Mutating a minibinder against a DUF4276 family protein

The target is a DUF4276 family protein from Pseudomonadota, possibly a single domain of it.

Target sequence: MIRLGISVEGATEREFVTRVLAPVLAQNQVFASPIDMRGRVSLERIDKELSKLMAMFDHVTTFYDFYGFHKRPPGDVYALEDAINGLVPEDKRHRFTPYVQQYEFEALVLAVPGHA

Starting binder: MSKVSAEERKEVEELSLMIVDSLIEIIKTNPEYKENLSRYAKKILERYEPFFSSEKYEEKKKELKEVVESQ

Predicted complex (target, then binder):
């Protein structure tokens, strides 16, 4: 029984986590909770919030949008994930997986299944 | 990652496999998510490779590759 926190940028990603990821994760005994950053995501905001998230969950991962990332440092998606990783103390990085998704506009449209 | 107890290392391996298994299942049943979720699964698998037994890592890497390459 593992509690997974998934930090997200907004409502579309929260719905994707809740409706698509979480049910299957639960079948594999991983209980995922989306944590909405409520506003634009930046390295500064992640840095301020990340320690609280990591105290609440056994593991924390992210699901942020590359092109919407506020004050995004230069580099590609891998460089951004590395920058986010650097915000976590080294002794805690084994409980953290930064993930930034690069195809936001097409993926977000396709990733919200016909929910009714 | 260098100062993780043996118990913590096993927990990380187990969690990583549970997440990757879940992502693979979602891709198989929802091919429209393949591109996004395959990179997610690959990120987790590669990030935690040092925590896996070699046999389990190679098994999951092969499984993910087959799912990504299937049509």
């Amino acid at each position: 029984m593992i509690r997974l926190g998934i930090s997200v940028e907004g409502a579309t990603e929260r719905e994707f986590v809740t409706r698509v990821l979480a049910p299957v994760l639960a079948q594999n005994q991983v209980f995922a909770s989306p944590i909405d950053m409520r506003g634009r995501v930046s390295l500064e905001r992640i840095d301020k919030e990340l320690s609280k998230l990591m105290a609440m969950f056994d593991h924390v991962t992210t699901f942020y949008d590359f092109y919407g990332f506020h004050k995004r440092p230069p580099g590609d998606v891998y460089a951004l994930e590395d920058a986010i990783n650097g915000l976590v103390p080294e002794d805690k990085r084994h409980r953290f997986t930064p993930y930034v998704q690069q195809y936001e506009f097409e993926a977000l449209v396709l990733a919200v299944p016909g929910h009714a | 990652m260098s100062k993780v107890s043996a118990e913590e290392r096993k927990e990380v391996e187990e969690l990583s496999l549970m997440i990757v298994d879940s992502l693979i299942e979602i891709i198989k049943t929802n091919p429209e998510y393949k591109e996004n979720l395959s990179r997610y699964a690959k990120k987790i698998l590669e990030r935690y490779e040092p925590f896996f037994s070699s046999e389990k890592y190679e098994e999951k890497k092969k499984e993910l590759k087959e799912v990504v390459e299937s049509q």

All structures and binding outcomes here are computed predictions, not measurements from an assay.

1. Is the E32K/Y48K mutant predicted to bind more strongly than the starting binder, the first incumbent? Result: Yes, more strongly, and it becomes the incumbent. Both mutations lie in the binder's second helix. Tyr48 hydrogen-bonded to the target's His59, Thr97 and Phe96 backbone, whereas Lys48 only grazes Asp82. Lys32 brushes the target's Leu108, where Glu32 had no steady partner. The binder's Tyr40 and Ile44 gain packing against Thr61 and Thr97, but its Arg47 loses hydrogen bonds. These contacts do not readily explain the gain.

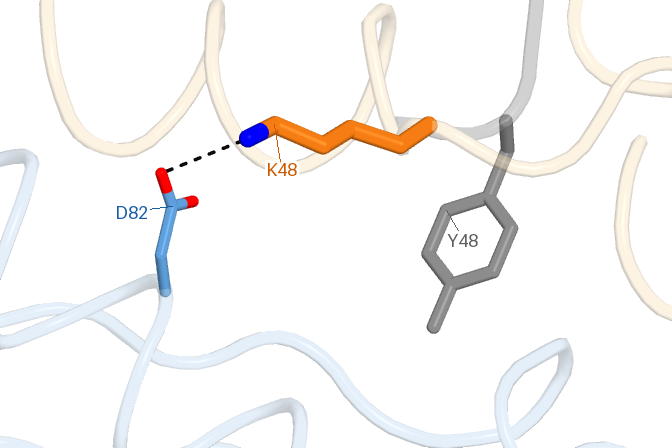
Y48K near the target's Asp82, with the old binder overlaid on the new pose (old side chain gray, new orange, target residues blue). Throughout, dashed lines are the polar contacts of just the one model drawn; the description keeps to bonds found in a majority of the models.

2. Claim: the V12T/D21S mutant and the incumbent are predicted to bind about equally. True or false? Result: True, so the incumbent stays. In the binder's first helix, Val12 rested against the target's His94, which the similarly sized but more polar Thr12 just skims. Neither Asp21 nor Ser21 holds a steady contact, so that position probably has little to lose.

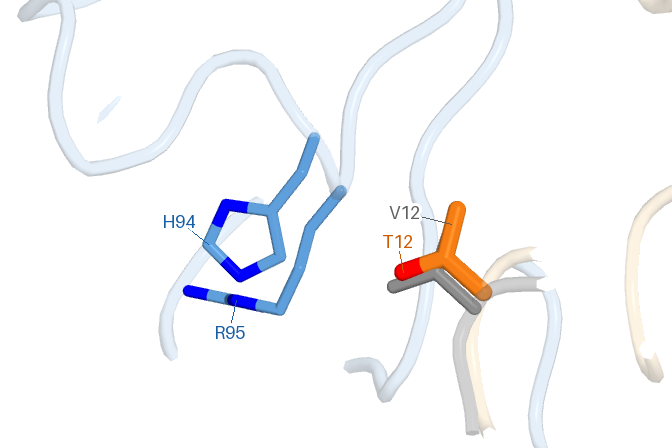
V12T with the target's His94 and Arg95.

3. Should I26G/R39H be avoided? Result: Yes, predicted binding drops sharply. The binder's Ile26 covered the target's helical Val20, Leu21 and Val24; glycine hardly reaches Val24 and tends to destabilize helices. Arg39 formed a salt bridge with the target's Glu81, hydrogen-bonded to the Val100 backbone and lay against Val77, Tyr78 and Tyr99. The shorter, mostly uncharged His39 retains only Tyr99. Either loss could account for the drop.

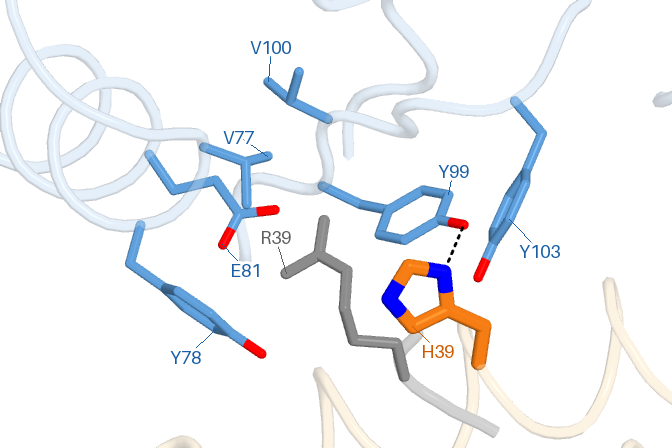
R39H with the target's Val77, Glu81, Tyr99 and Val100.

4. Does predicted binding survive M18N/E35R intact? Result: Yes, essentially unchanged, and the incumbent stays. In the first helix, Met18 touched the target's Ile2, Gln29 and Val30. Asn18 trades that packing for a hydrogen bond to the backbone of the target's Asn28, which may compensate. Position 35, in the second helix, has no steady partner with either charge.

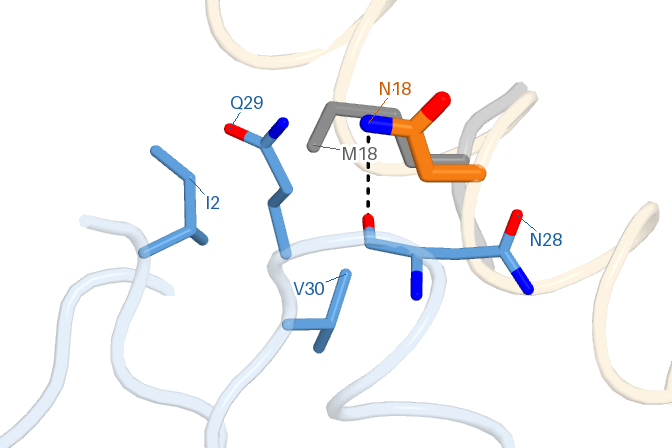
M18N with the target's Ile2, Asn28, Gln29 and Val30.

5. Verdict on L23A/L37I? Result: Highly detrimental to predicted binding. The binder's Leu37 spanned the target's Phe16 and Leu21, but Ile37, branched closer to the backbone, meets only Phe16. Ala23 also gives up the faint touch that Leu23 made with Leu21. Poorer coverage of that hydrophobic residue, or looser packing between the binder's helices, may be responsible, though the visible changes are small for such a fall.

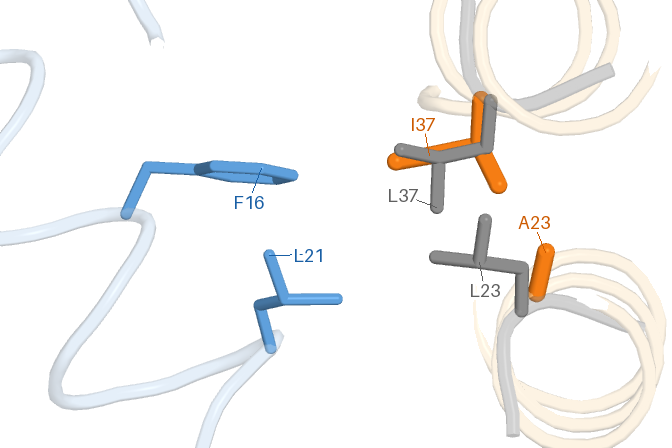
L37I and L23A with the target's Phe16 and Leu21.

6. Might V4T/S22Y make this a weaker binder? Result: Yes, it is predicted to be far weaker, and no reliable bound arrangement emerges. Val4, in the binder's opening loop, leaned on the target's His94. Ser22, in the first helix, sat against the target's Val24 and Leu25 and hydrogen-bonded to Asn28. A tyrosine ring may be too bulky there, but the new contacts are unknown and Thr4 could contribute.

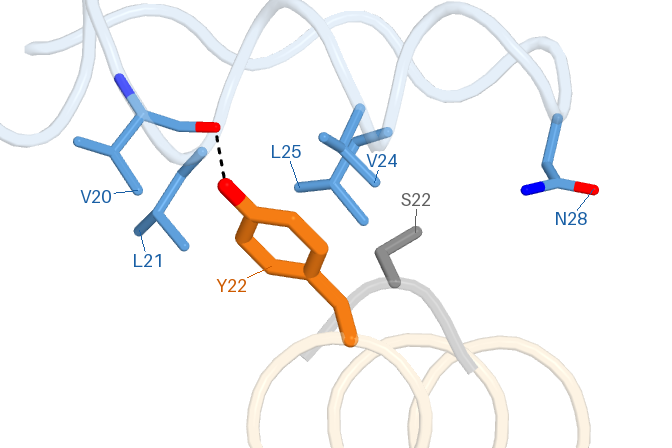
S22Y with the target's Val24, Leu25 and Asn28.

7. Is the E25Q/R47Y mutant predicted to bind more strongly than the incumbent? Result: Yes, and it takes over as incumbent. Gln25 keeps Glu25's contact with the target's Val24, and its amide adds hydrogen bonds to Gln27 and Asn28. In the second helix, Arg47 offered a hydrogen bond to the target's Thr97. Tyr47 instead lies against Asn85, Thr97 and Pro98 and bonds to the side chain and backbone of Asp82. A ring tipped with a hydroxyl seems to suit this partly polar surface, although either mutation could supply the gain.

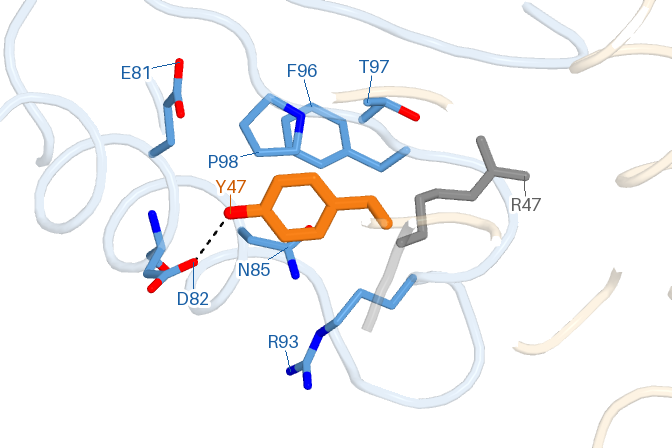
R47Y with the target's Asp82, Asn85, Thr97 and Pro98.

8. Claim: the L15A/Y33A mutant and the incumbent are predicted to bind about equally. True or false? Result: True, and the incumbent remains. Ala15 keeps Leu15's contacts with the target's strand residues Ile2 and His59 but loses Val30, which the binder's Ile19 picks up. Ala33 abandons Tyr33's contacts with the target's Phe16 and Val20. Both large side chains appear dispensable, perhaps because neighboring binder residues cover the same surfaces.

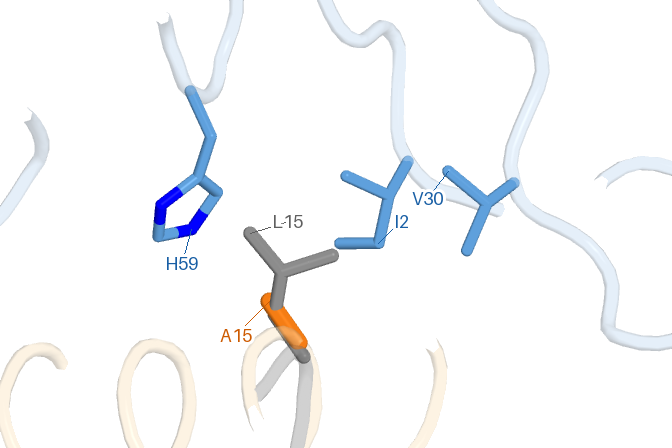
L15A with the target's Ile2, Val30 and His59.

9. Should R39S/Y40E be avoided? Result: Yes, predicted binding falls steeply, and the model cannot place the binder with confidence. Serine is too short and uncharged to replace Arg39's salt bridge to the target's Glu81. The binder's Tyr40 nestled against the target's Thr61, Phe63 and Tyr99, hydrogen-bonding to Thr61. Glutamate would bring a charge into that aromatic setting, so both mutations are plausible causes.

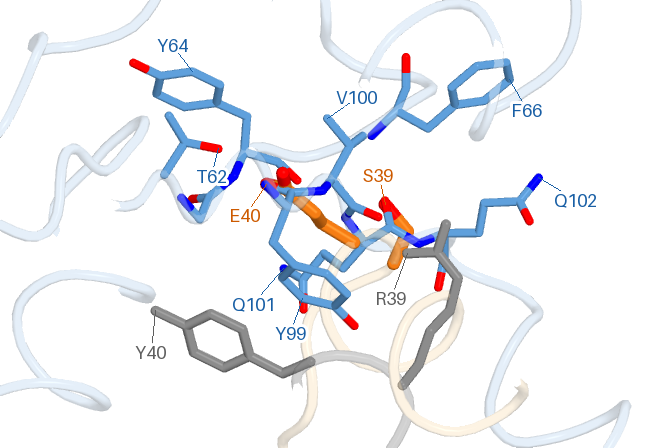
Y40E and R39S overlaid on the earlier design's pose, with the target's Phe63, Tyr99 and Val100.

10. Does predicted binding survive Y33L/Y40D intact? Result: No, it weakens greatly, leaving no trustworthy docked structure. The binder's Tyr33 touched the target's Phe16 and Val20, but alanine was tolerated there in mutant 8. Suspicion therefore falls on Asp40, which is short and charged and probably cannot replace a ring lying against the target's Phe63 and Tyr99.

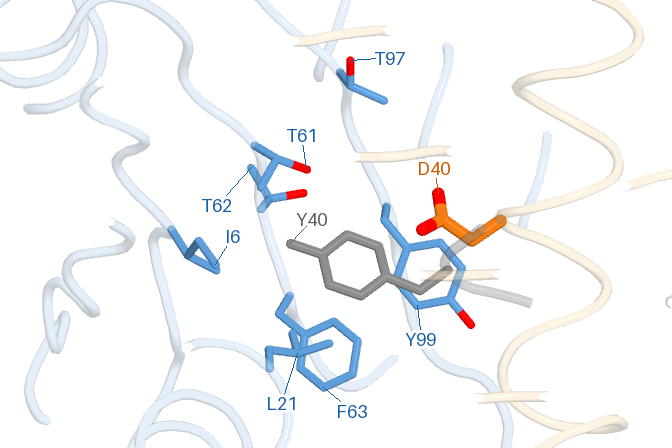
Y40D with the target's Thr61, Phe63 and Tyr99.

11. Verdict on L37A/Y40R? Result: Severely detrimental in the prediction, with the binder's placement unresolved. Ala37 is probably too small to bridge the target's Phe16 and Leu21 as leucine did. Arg40 has length, but puts a flexible, charged chain where tyrosine's ring met the target's Phe63. The two effects cannot be separated.

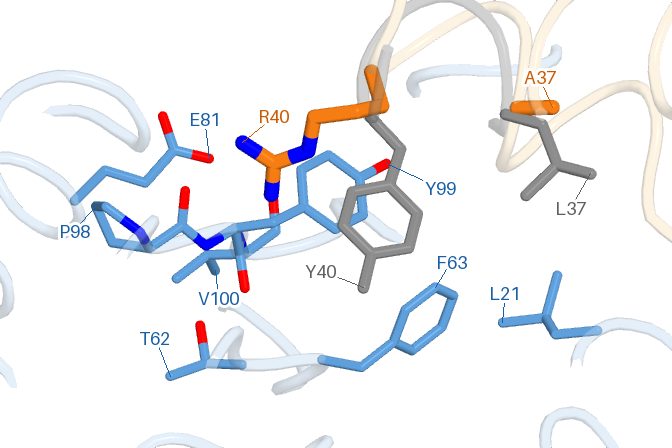
Y40R and L37A overlaid on the earlier design's pose, with the target's Leu21, Phe63 and Tyr99.

12. Would V4N/Y40V make this a weaker binder? Result: Yes, much weaker by prediction. Val40 still touches the target's Tyr99 but loses Phe63 and Thr61, hydrogen bond included. Asn4 lets go of the target's His94, which the binder's Glu8 now contacts. Mutant 6 also changed Val4, so that position is not cleared. Still, the four replacements of Tyr40 suggest a need for its reach, ring and hydroxyl that mere hydrophobicity does not meet.

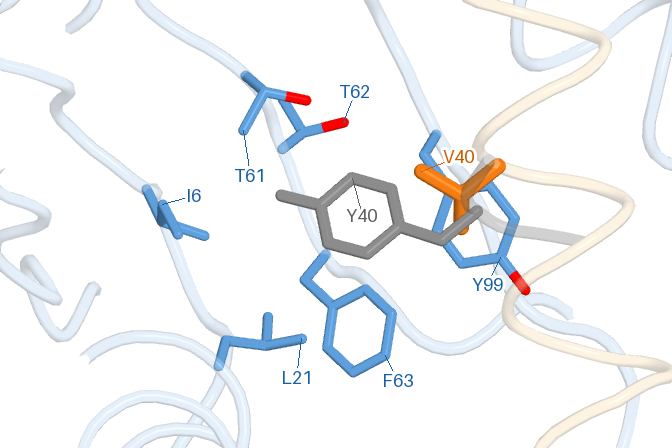
Y40V with the target's Thr61, Phe63 and Tyr99.

13. Is the K43R/F51Y mutant predicted to bind more strongly than the incumbent? Result: Yes, and it is the new incumbent. In the second helix, Lys43 formed a salt bridge with the target's Glu81 and touched Tyr99. Arg43 bridges to both Glu81 and Asp82 and rests on Tyr78, its broad guanidinium group suiting adjacent acids. Tyr51 meets the target's His94 just as Phe51 did. The contacts point to Arg43, though no mutant tests it alone.

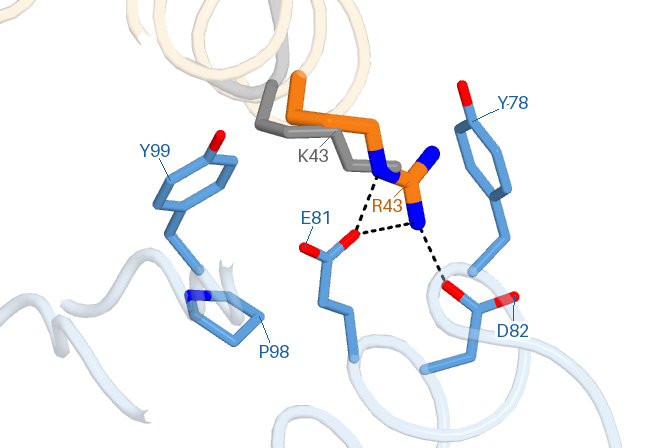
K43R with the target's Tyr78, Glu81, Asp82 and Tyr99.

14. Claim: adding V12T/D21S to this incumbent leaves predicted binding about the same. True or false? Result: True, so it is not kept. Thr12 now sits against the target's His94 as valine does, and the binder's position 21 still lacks a steady partner. Together with mutant 2, this suggests that position 12 accepts a small branched side chain, polar or not.

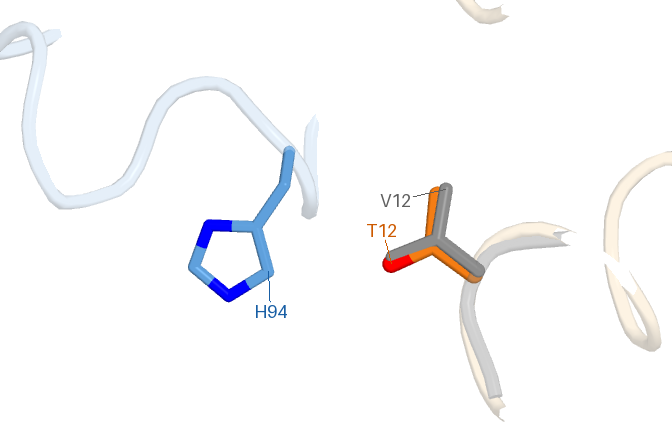
V12T with the target's His94.

15. Should E11K/M18N be avoided? Result: Not necessarily; it is predicted to be neutral, and the incumbent stands. The charge reversal at position 11, in the first helix, involves no steady target contact. Asn18 again exchanges methionine's packing against the target's Ile2 and Val30 for a hydrogen bond to the Asn28 backbone, apparently an even trade.

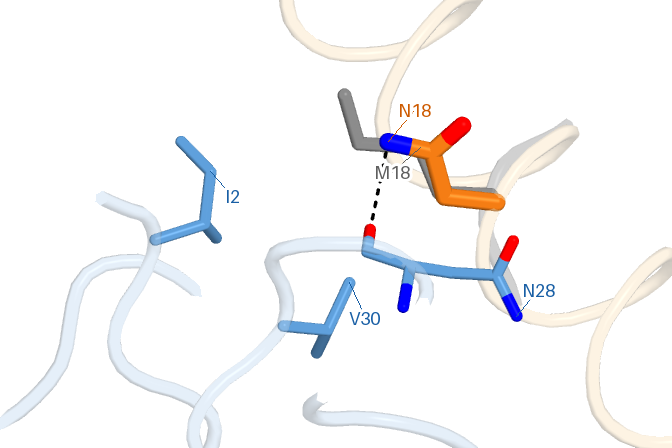
M18N with the target's Ile2, Asn28 and Val30.

16. Does predicted binding survive S22A/E35R intact? Result: Yes, intact but no better, so the incumbent holds. Ala22 stays against the target's Val24 and Leu25 while losing serine's hydrogen bond to Asn28. Set beside mutant 6, this suggests that small size matters more than the hydroxyl. The binder's position 35 touches the target's Tyr103 as either glutamate or arginine.

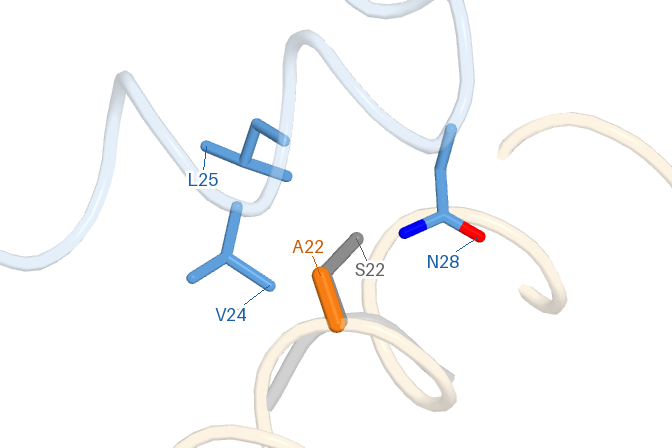
S22A with the target's Val24, Leu25 and Asn28.

17. Verdict on R39F/Y51S? Result: Very detrimental to predicted binding. Phe39 touches the target's Tyr103 but forfeits arginine's Glu81 salt bridge, Val100 backbone bond and packing with Val77 and Tyr99. Ser51 no longer reaches the target's His94, and the binder's Tyr47 and Lys48 also lose backbone hydrogen bonds to the target. Every mutant lacking Arg39 fares badly, which suggests its charge and reach matter, though each carries a second mutation.

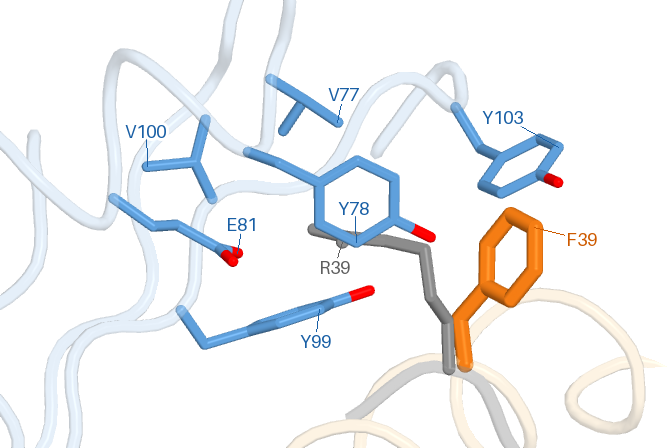
R39F with the target's Val77, Glu81, Tyr99, Val100 and Tyr103.

18. Could M18N/S22A make this a weaker binder? Result: Not weaker, just equivalent in the prediction, and it is not carried forward. Asn18 leaves the target's Ile2 and Val30 to touch Asn28 and bond to its backbone. Ala22 loses serine's hydrogen bond to Asn28 but still touches it, along with Val24 and Leu25. This stretch of the first helix seems to tolerate both changes at once.

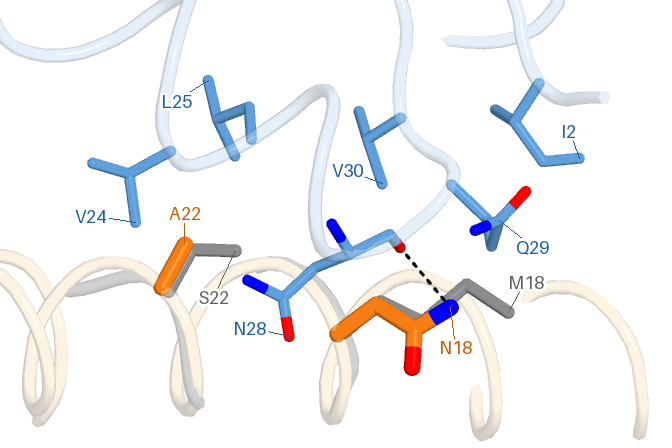
S22A and M18N with the target's Ile2, Val24, Leu25, Asn28 and Val30.

The best design overall is mutant 13, which accumulates E25Q/E32K/K43R/R47Y/Y48K/F51Y. It is predicted to bind far better than the starting binder, and its interface is modelled with confidence.

Final binder: MSKVSAEERKEVEELSLMIVDSLIQIIKTNPKYKENLSRYAKRILEYKEPYFSSEKYEEKKKELKEVVESQ

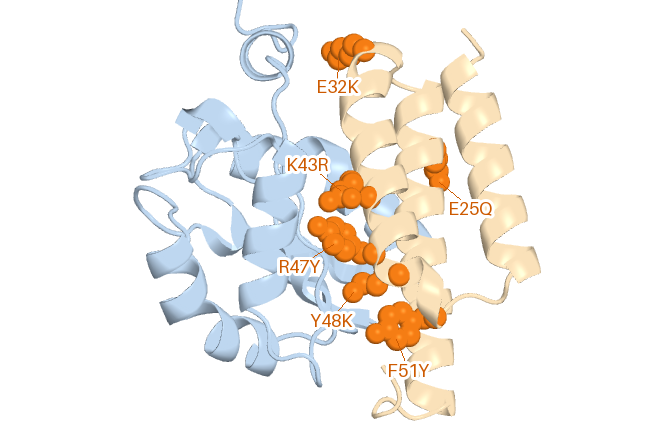
The final complex, with the target pale blue, the binder pale orange and side chains that differ from the start as orange spheres.

What does this target want? Since mutations came in pairs, the role of each position is an inference. The predictions favor a second helix with tyrosine at 40, against the target's Thr61, Phe63 and Tyr99, and arginines at 39 and 43, facing the acidic Glu81 and Asp82. They also favor Tyr47 beside the target's Asp82 and Pro98, Lys48 near the backbone around His94, and an aromatic residue at 51 against His94 itself.

The target's hydrophobic helical surface, from Phe16 to Leu25, appears best served by the binder's Leu37 and Ile26, with serine or alanine at 22 and Gln25 bonding to Gln27 alongside. Binder positions 11, 12, 15, 18, 21, 33 and 35 each tolerate a substitution with little predicted change. The predictions argue against replacing Arg39, putting a charged or small residue at 40, adding bulk at 22, or shrinking or reshaping the hydrophobic side chains at 23, 26 and 37.